Q: What are the two sequences?

A: The target, an iron-only hydrogenase system regulator from Bacteroidota, is: MKEIRILGLLIIDRIKEAGQTQRLLTDNAAIIRSRLGFHEVTEATCSRTGVILLQLTGSSDQQDLLEASLRALRGVEVQRMRFEL

The starting design, an 80-residue minibinder, is: GRILLIKFASREDARLAEKIGRKLGIRPLAVNEKLNEVFFFIEGSADKVLEEVEKRGPSIVYWIEMRPEDAEELLREARQ

The predicted pose of the binder on its target:
């Protein structure tokens, strides 16, 4: 059974947390089809809270491992959206 | 590499961001002036490009990092 998994990441301080989150995403780039980020327009230069959406691919085991690794990061909250095909 | 699409708050910001990219050696592939979007081809970290553009003035609304094949239709539309 094929599924589409999207992870929502809330990053409390996107400037401070960029290094550890980016390293994890870079290490798993092969299973990240797309990455979408949003900024607060009225406070873009001062805003540190960020939201990232990840469209995943690859095997369920690869996706599970990445999701678990992200949930272990400090300052990052993770929510899953799942569609069955 | 990958495609980095950045949506800006204004047309002027998008045009400035295109110029910033060229000066930094980051190849701009297209500008969608109707939507205030710039498409860059990137070899490295999207986060570094976003940081460099944002600190030089342009206000970023959102950005999308995607595989080149996923950007083909968007690039075609931007170039019309």
């Amino acid at each position: 059974m094929k599924e589409i998994r999207i992870l929502g990441l809330l990053i409390i301080d996107r400037i401070k947390e960029a290094g550890q989150t980016q390293r994890l995403l870079t290490d798993n780039a092969a299973i990240i089809r797309s990455r979408l980020g949003f900024h607060e327009v009225t406070e873009a230069t001062c805003s540190r809270t960020g939201v990232i959406l990840l469209q995943l691919t690859g095997s369920s085991d690869q996706q599970d491992l990445l999701e678990a690794s992200l949930r272990a990061l400090r300052g990052v909250e993770v929510q899953r959206m799942r569609f069955e095909l | 590499g990958r495609i980095l699409l950045i949506k800006f708050a204004s047309r002027e910001d998008a045009r400035l961001a295109e110029k910033i990219g060229r000066k930094l050696g980051i190849r701009p592939l297209a500008v969608n002036e109707k939507l205030n979007e710039v498409f860059f081809f990137i070899e490295g970290s999207a986060d570094k490009v976003l940081e460099e553009v944002e600190k030089r003035g342009p206000s970023i609304v959102y950005w999308i990092e995607m595989r080149p094949e996923d950007a083909e239709e968007l690039l075609r539309e931007a170039r019309q």

Q: Where do they meet?

A: The binder's fourth strand pairs with a target strand, making backbone hydrogen bonds to the target's Arg35, Gly37 and His39. Around it, the binder's Asp47, Glu54 and Asp70 form salt bridges with the target's Arg35, Arg14 and Arg33, respectively. Every structure and binding outcome here comes from computational prediction, not measurement.

Q: Rank the binder mutant E54Q, R67L, D70F against the starting design. Which binds more strongly?

A: The starting design is predicted to. The mutant cannot be placed reliably on the target. It gives up the acids that pair with target Arg14 and Arg33, a plausible cause, though no single swap can be blamed.

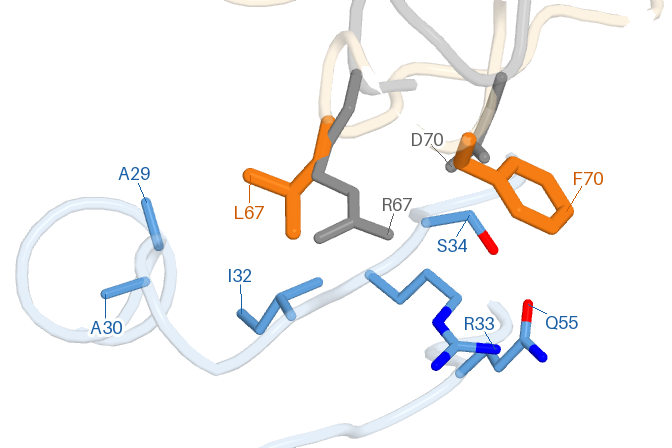
R67L and D70F near target Ile32, Arg33 and Ser34, with old side chains gray, new ones orange and target residues blue. The close-ups each come from a single predicted structure, whose polar contacts are dashed; only those that persist from model to model count as bonds in the text.

Q: Is R2M with E65Q an improvement or a regression?

A: A predicted regression, again with uncertain placement. The binder's Arg2, in the first strand, hydrogen-bonds to the backbone of target Ile32 and Arg33, which methionine's side chain cannot do. Glutamine at 65, in the fourth strand, lacks the charge for the salt bridge to target Arg35.

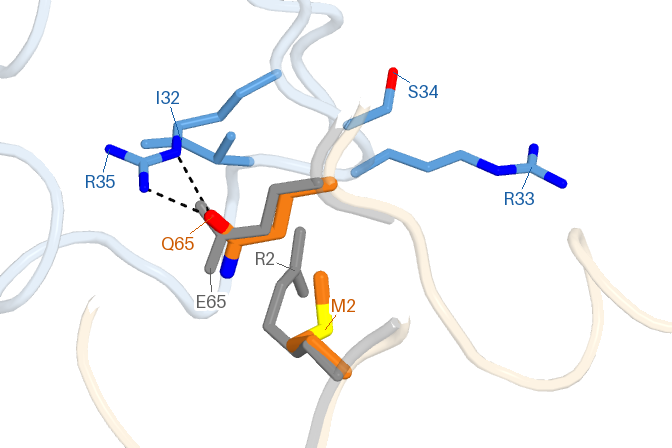
R2M and E65Q beside target Ile32, Arg33 and Arg35.

Q: Is it true that R2K, E65N, R67F binds more poorly?

A: Yes, by prediction, and no dependable complex emerges. Lysine keeps the charge at binder position 2 but has fewer hydrogen-bonding options than arginine. Position 65 is again neutral, and phenylalanine replaces a loop arginine lying against target Arg33. These effects cannot be separated.

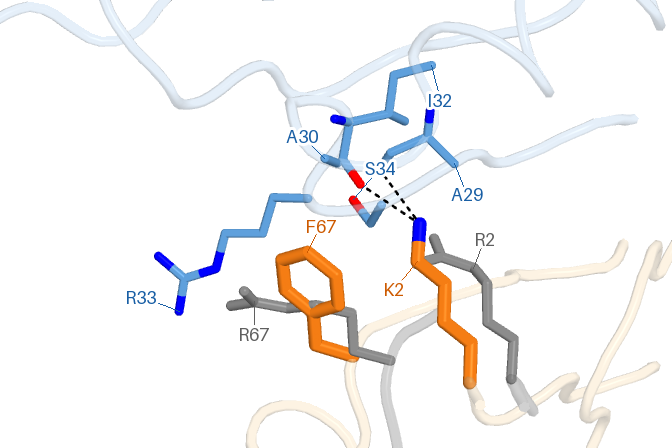
R2K and R67F near target Ile32, Arg33 and Ser34.

Q: How does E65S alone rank?

A: The starting design is expected to bind more strongly, and the mutant's position is unresolved. Serine could still make the backbone hydrogen bond to target Arg35, so the missing long, acidic side chain is the likely problem.

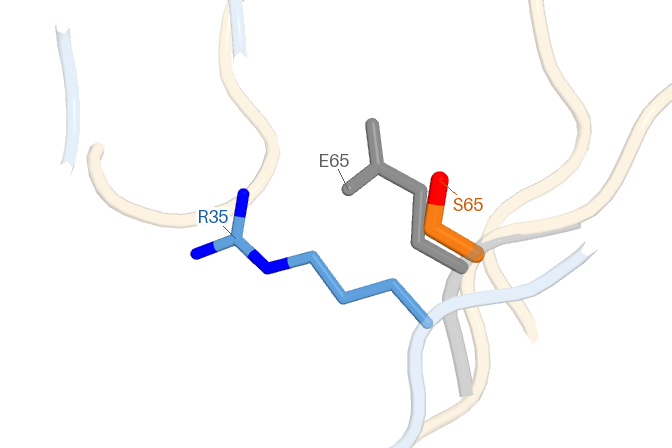
E65S beside target Arg35.

Q: Is E65K a step forward or back?

A: Back, in the predictions, with no trustworthy placement. Lysine has length, but it offers a positive charge to target Arg35, probably turning attraction into repulsion.

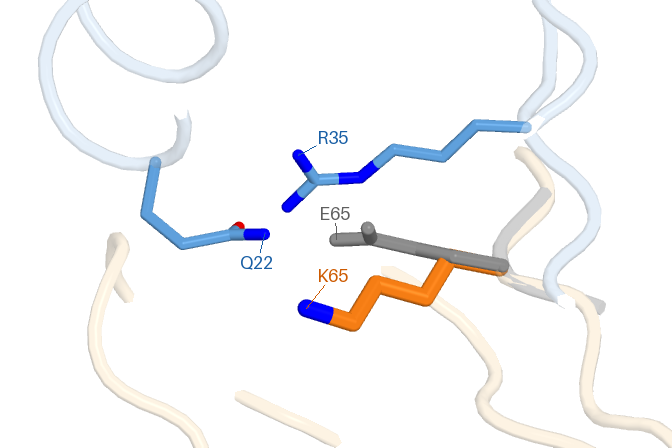
E65K with target Gln22 and Arg35.

Q: A colleague thinks I64F weakens binding. Does it?

A: No, predicted binding is comparable. The binder's Ile64, in the fourth strand, rests against target Leu36. Phenylalanine keeps that contact and also reaches target Ser34, so there seems to be room for a ring but no reward. The swap is not kept.

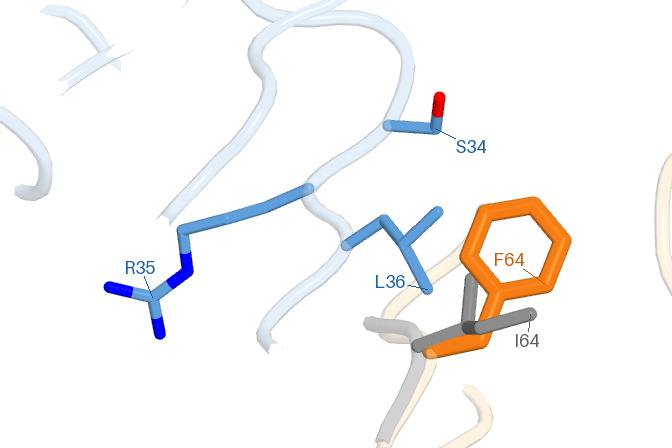
I64F beside target Ser34 and Leu36.

Q: Which is stronger, R67Q or the starting design?

A: Neither; they look equivalent in the model. The binder's Arg67 leans on target Arg33 despite their like charges. Glutamine removes the repulsion but only grazes target Ile32 and Arg33, so gain and loss may cancel. Arginine stays.

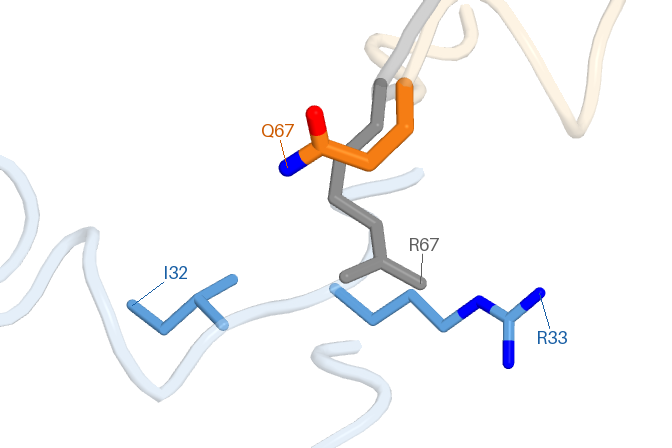
R67Q near target Ile32 and Arg33.

Q: Is A9L with W63Y an improvement or a regression?

A: A predicted improvement, and it becomes the current lead. In the fourth strand, Trp63 lies over target Arg35, Gly37 and His39 and hydrogen-bonds to the histidine. Tyrosine keeps the strand pairing but lets go of that histidine and hydrogen-bonds to target Arg35, as its hydroxyl is well suited to do. Leu9, in a binder loop, brushes target Val41, where alanine had no steady contact.

Elsewhere, the binder's Tyr62 gains contact with target Leu36, its Glu54 and Ile60 lose target His39, and its Glu65 loses the salt bridge. Neither swap can take sole credit.

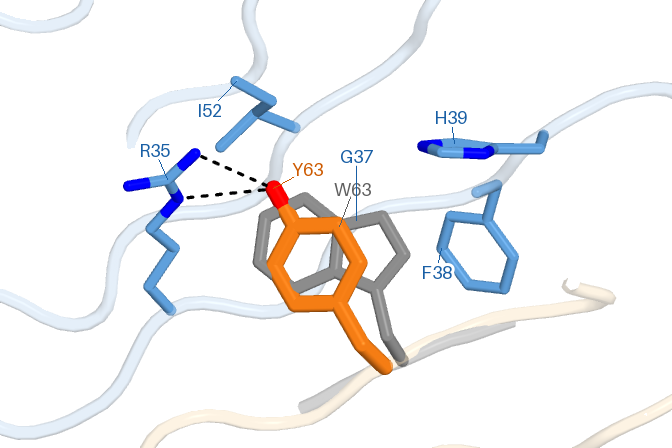
W63Y with target Arg35, Gly37 and His39.

Q: Does E51N, P58A, I64L bind more poorly than the current lead?

A: No, it is predicted to bind more strongly, and all three swaps carry forward. In the binder's second helix, Glu51 only skims target Gln22, whereas asparagine's amide hydrogen-bonds to it. Leu64 meets target Leu36 as isoleucine did, and loop position 58 has no steady target contact either way. The binder's Ile60 also regains target His39. The new hydrogen bond may help, but it is not isolated.

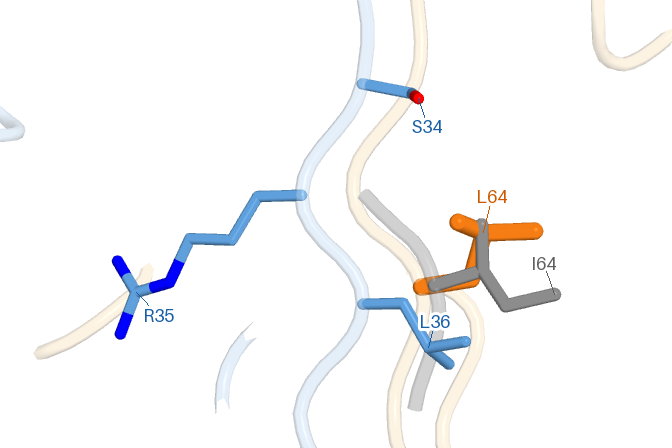
I64L beside target Ser34, Arg35 and Leu36.

Q: Rank E54R, E65D, M66Q against the current lead.

A: The lead is predicted to be stronger. In the second helix, Arg54 replaces a salt bridge to target Arg14 with a like charge. Asp65 keeps the backbone bond to target Arg35 but appears too short for the salt bridge, which glutamate can still make in the lead. The binder's Asn51 also loses its bond to target Gln22. Gln66 hydrogen-bonds to target Ser34, where methionine merely brushed target Arg33, but that evidently does not compensate.

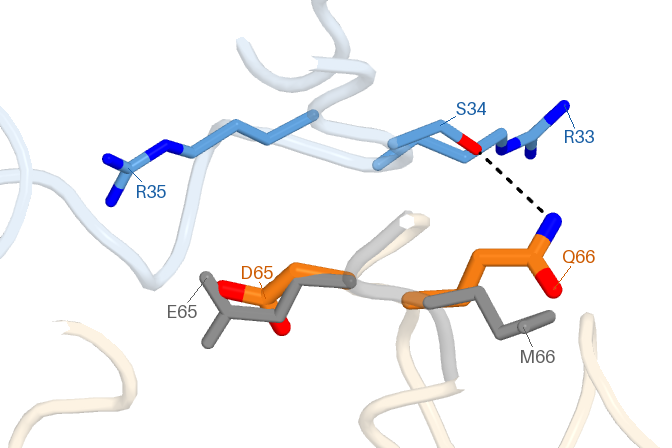
E65D and M66Q with target Arg33, Ser34 and Arg35.

Q: Is D70N a gain or a loss?

A: A large predicted loss. Asp70, in the binder's third helix, forms a salt bridge with target Arg33, while the similarly sized asparagine hardly reaches it. The binder's Arg67 now sits close to that arginine too. This points to the negative charge, which may both hold the target residue and offset the repulsion.

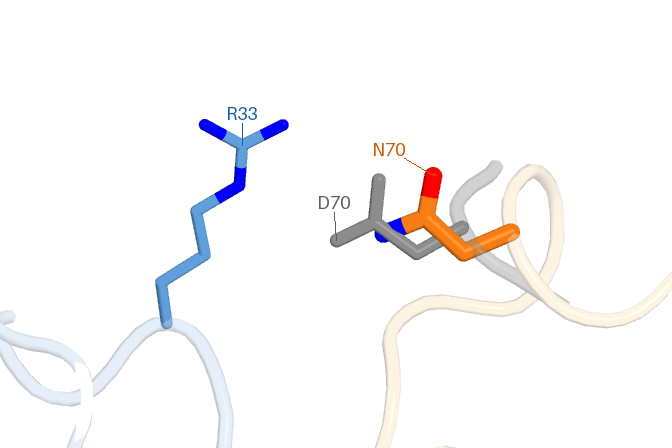
D70N beside target Arg33.

Q: My colleague expects N51Y, Y62E, E65D to bind more poorly. Is that so?

A: Yes, far more poorly by prediction. Tyr51 loses the hydrogen bond to target Gln22, and Asp65 again lacks the salt bridge. In the fourth strand, Tyr62 covers target Leu36 and Phe38, while glutamate touches only the latter and brings a charge to a greasy patch. Any of these could contribute.

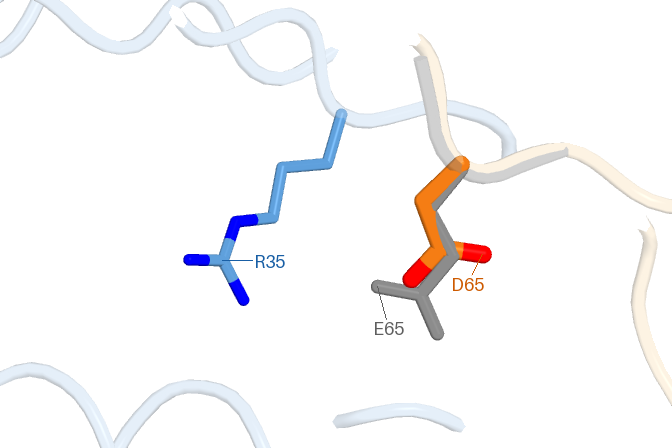
E65D beside target Arg35.

Q: How does N51E with L64I rank?

A: The current lead is computed to be stronger. These reversions leave Ala58 in place, suggesting that P58A alone does not account for the earlier gain. Yet Glu51 here hydrogen-bonds to target Gln22, and Ile64 still meets target Leu36, so the contacts do not explain the drop.

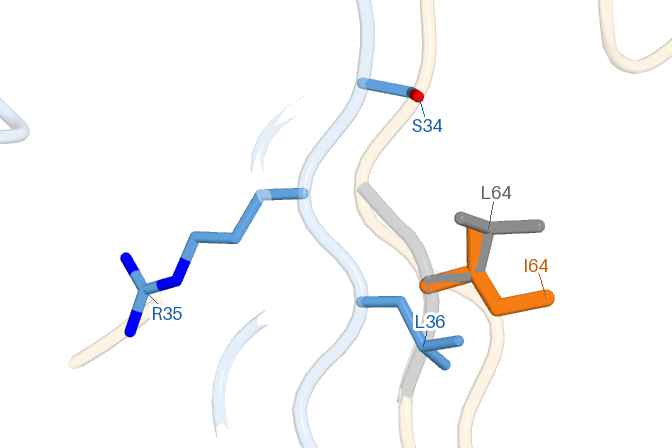
L64I beside target Ser34, Arg35 and Leu36.

Q: Is D70W an improvement or a regression?

A: A large predicted regression, with no reliable docking. Tryptophan can stack against arginine but cannot replace the salt bridge to target Arg33. As with asparagine, the lost charge is the likely cause, and bulk may add to it.

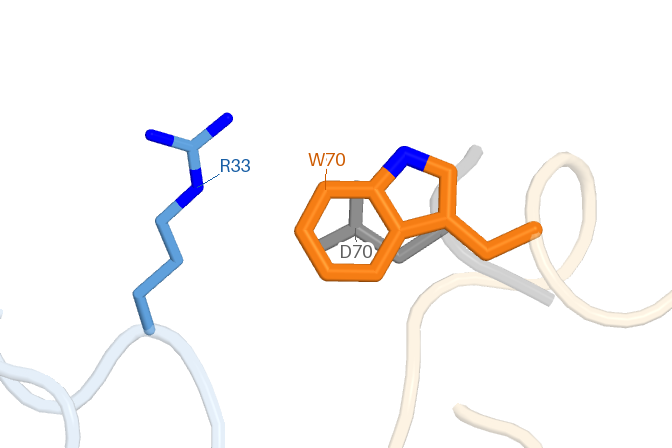
D70W beside target Arg33.

Q: Is it true that D47S, Y63F, E65N binds more weakly?

A: Yes, much more weakly in the model, and its placement is uncertain. All three binder positions face target Arg35. The swaps remove the acid at 47 in the second helix, the hydroxyl at 63 and the acid at 65, plausibly leaving that arginine short of partners.

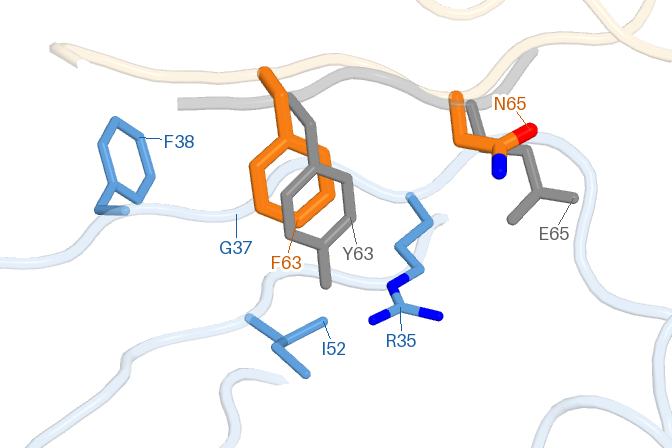
Y63F and E65N with target Arg35, Gly37 and Phe38.

Q: Which is stronger, D47Q or the current lead?

A: The lead, by prediction. Glutamine still lies against target Gln22, but makes only a hydrogen bond to target Arg35 where aspartate makes a salt bridge. The binder's nearby Asn51 also loses its bond to target Gln22. A neutral partner seems to serve this arginine less well.

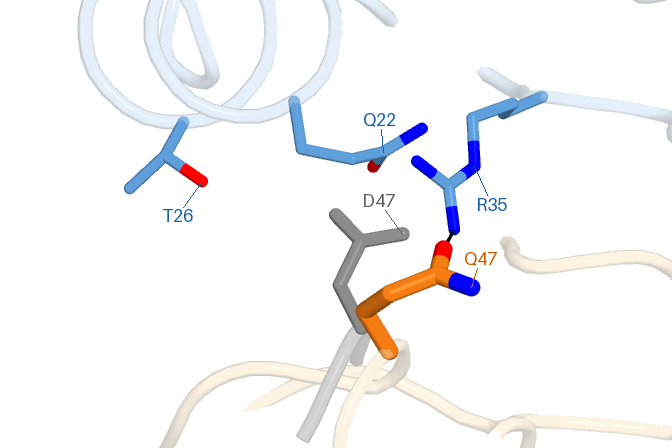
D47Q with target Gln22, Thr26 and Arg35.

Q: Is S59R a step forward or back?

A: A large predicted step forward, making it the current lead. Ser59, in the loop before the binder's fourth strand, has no steady target contact. Arginine lays its long chain against target Val41 and forms a salt bridge with target Glu43. The binder's Leu9 now meets target Thr42 and Glu43, and its Val61 meets target Val41, although its Ile60 no longer rests against target His39. Length and charge together probably extend the interface onto this target loop.

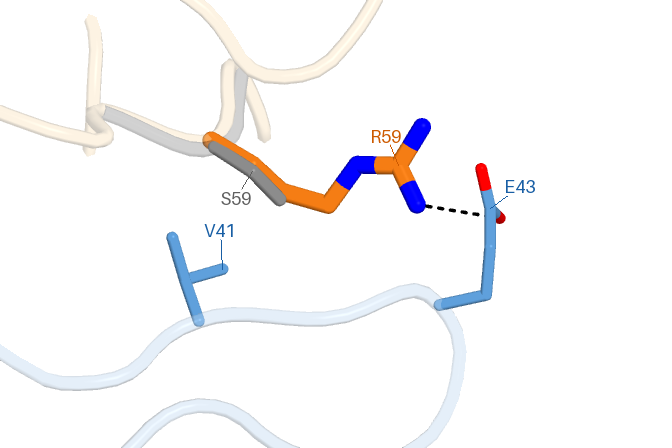
S59R beside target Val41 and Glu43.

Q: Does D47S, E54D, Y62E bind more poorly than that lead?

A: Yes, predicted binding is far weaker. Ser47 reduces the salt bridge with target Arg35 to a hydrogen bond. Asp54 keeps its charge but loses target Arg14, presumably for lack of reach, and Glu62 again gives up target Leu36. The binder's Arg59 and Val61 also slip off target Val41. The blame cannot be divided among the swaps.

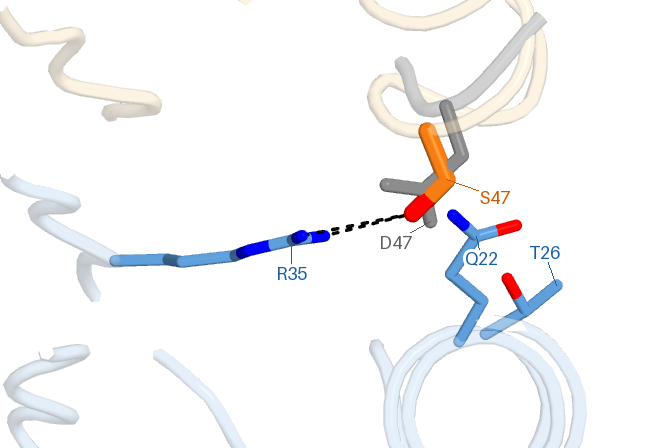
D47S with target Gln22, Thr26 and Arg35.

Q: Which design is best overall?

A: The one carrying A9L, E51N, P58A, S59R, W63Y and I64L. Its interface is modelled with confidence, and it is predicted to bind far better than the start.

Its sequence is: GRILLIKFLSREDARLAEKIGRKLGIRPLAVNEKLNEVFFFIEGSADKVLNEVEKRGARIVYYLEMRPEDAEELLREARQ

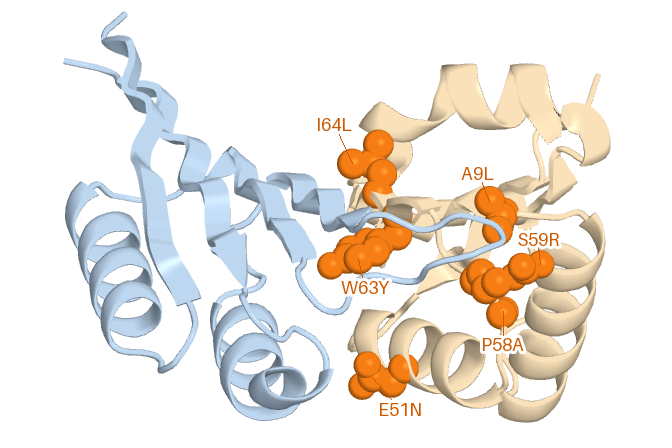
The final complex, with the target pale blue, the binder pale orange and side chains that differ from the start as orange spheres.

Q: What does this target want from a binder?

A: The predictions favor a paired strand surrounded by matching charges. Single swaps support binder Asp70 for target Arg33, Asp47 and Glu65 for target Arg35, and Arg59 for target Val41 and Glu43. Glu65 is worth keeping even though its salt bridge comes and goes and is absent from the final model.

Combined swaps suggest, less firmly, binder Glu54 for target Arg14, Tyr63 for target Arg35, Asn51 for target Gln22, Arg2 for the target backbone at Ile32 and Arg33, and Leu9 against the target loop. Binder Tyr62 and a hydrophobic residue at 64 suit the patch formed by target Leu36 and Phe38, while position 67 tolerates glutamine.

The predictions disfavor neutralizing or reversing the binder's interface acids, shortening Glu54 or Glu65, and putting a charge on that hydrophobic patch.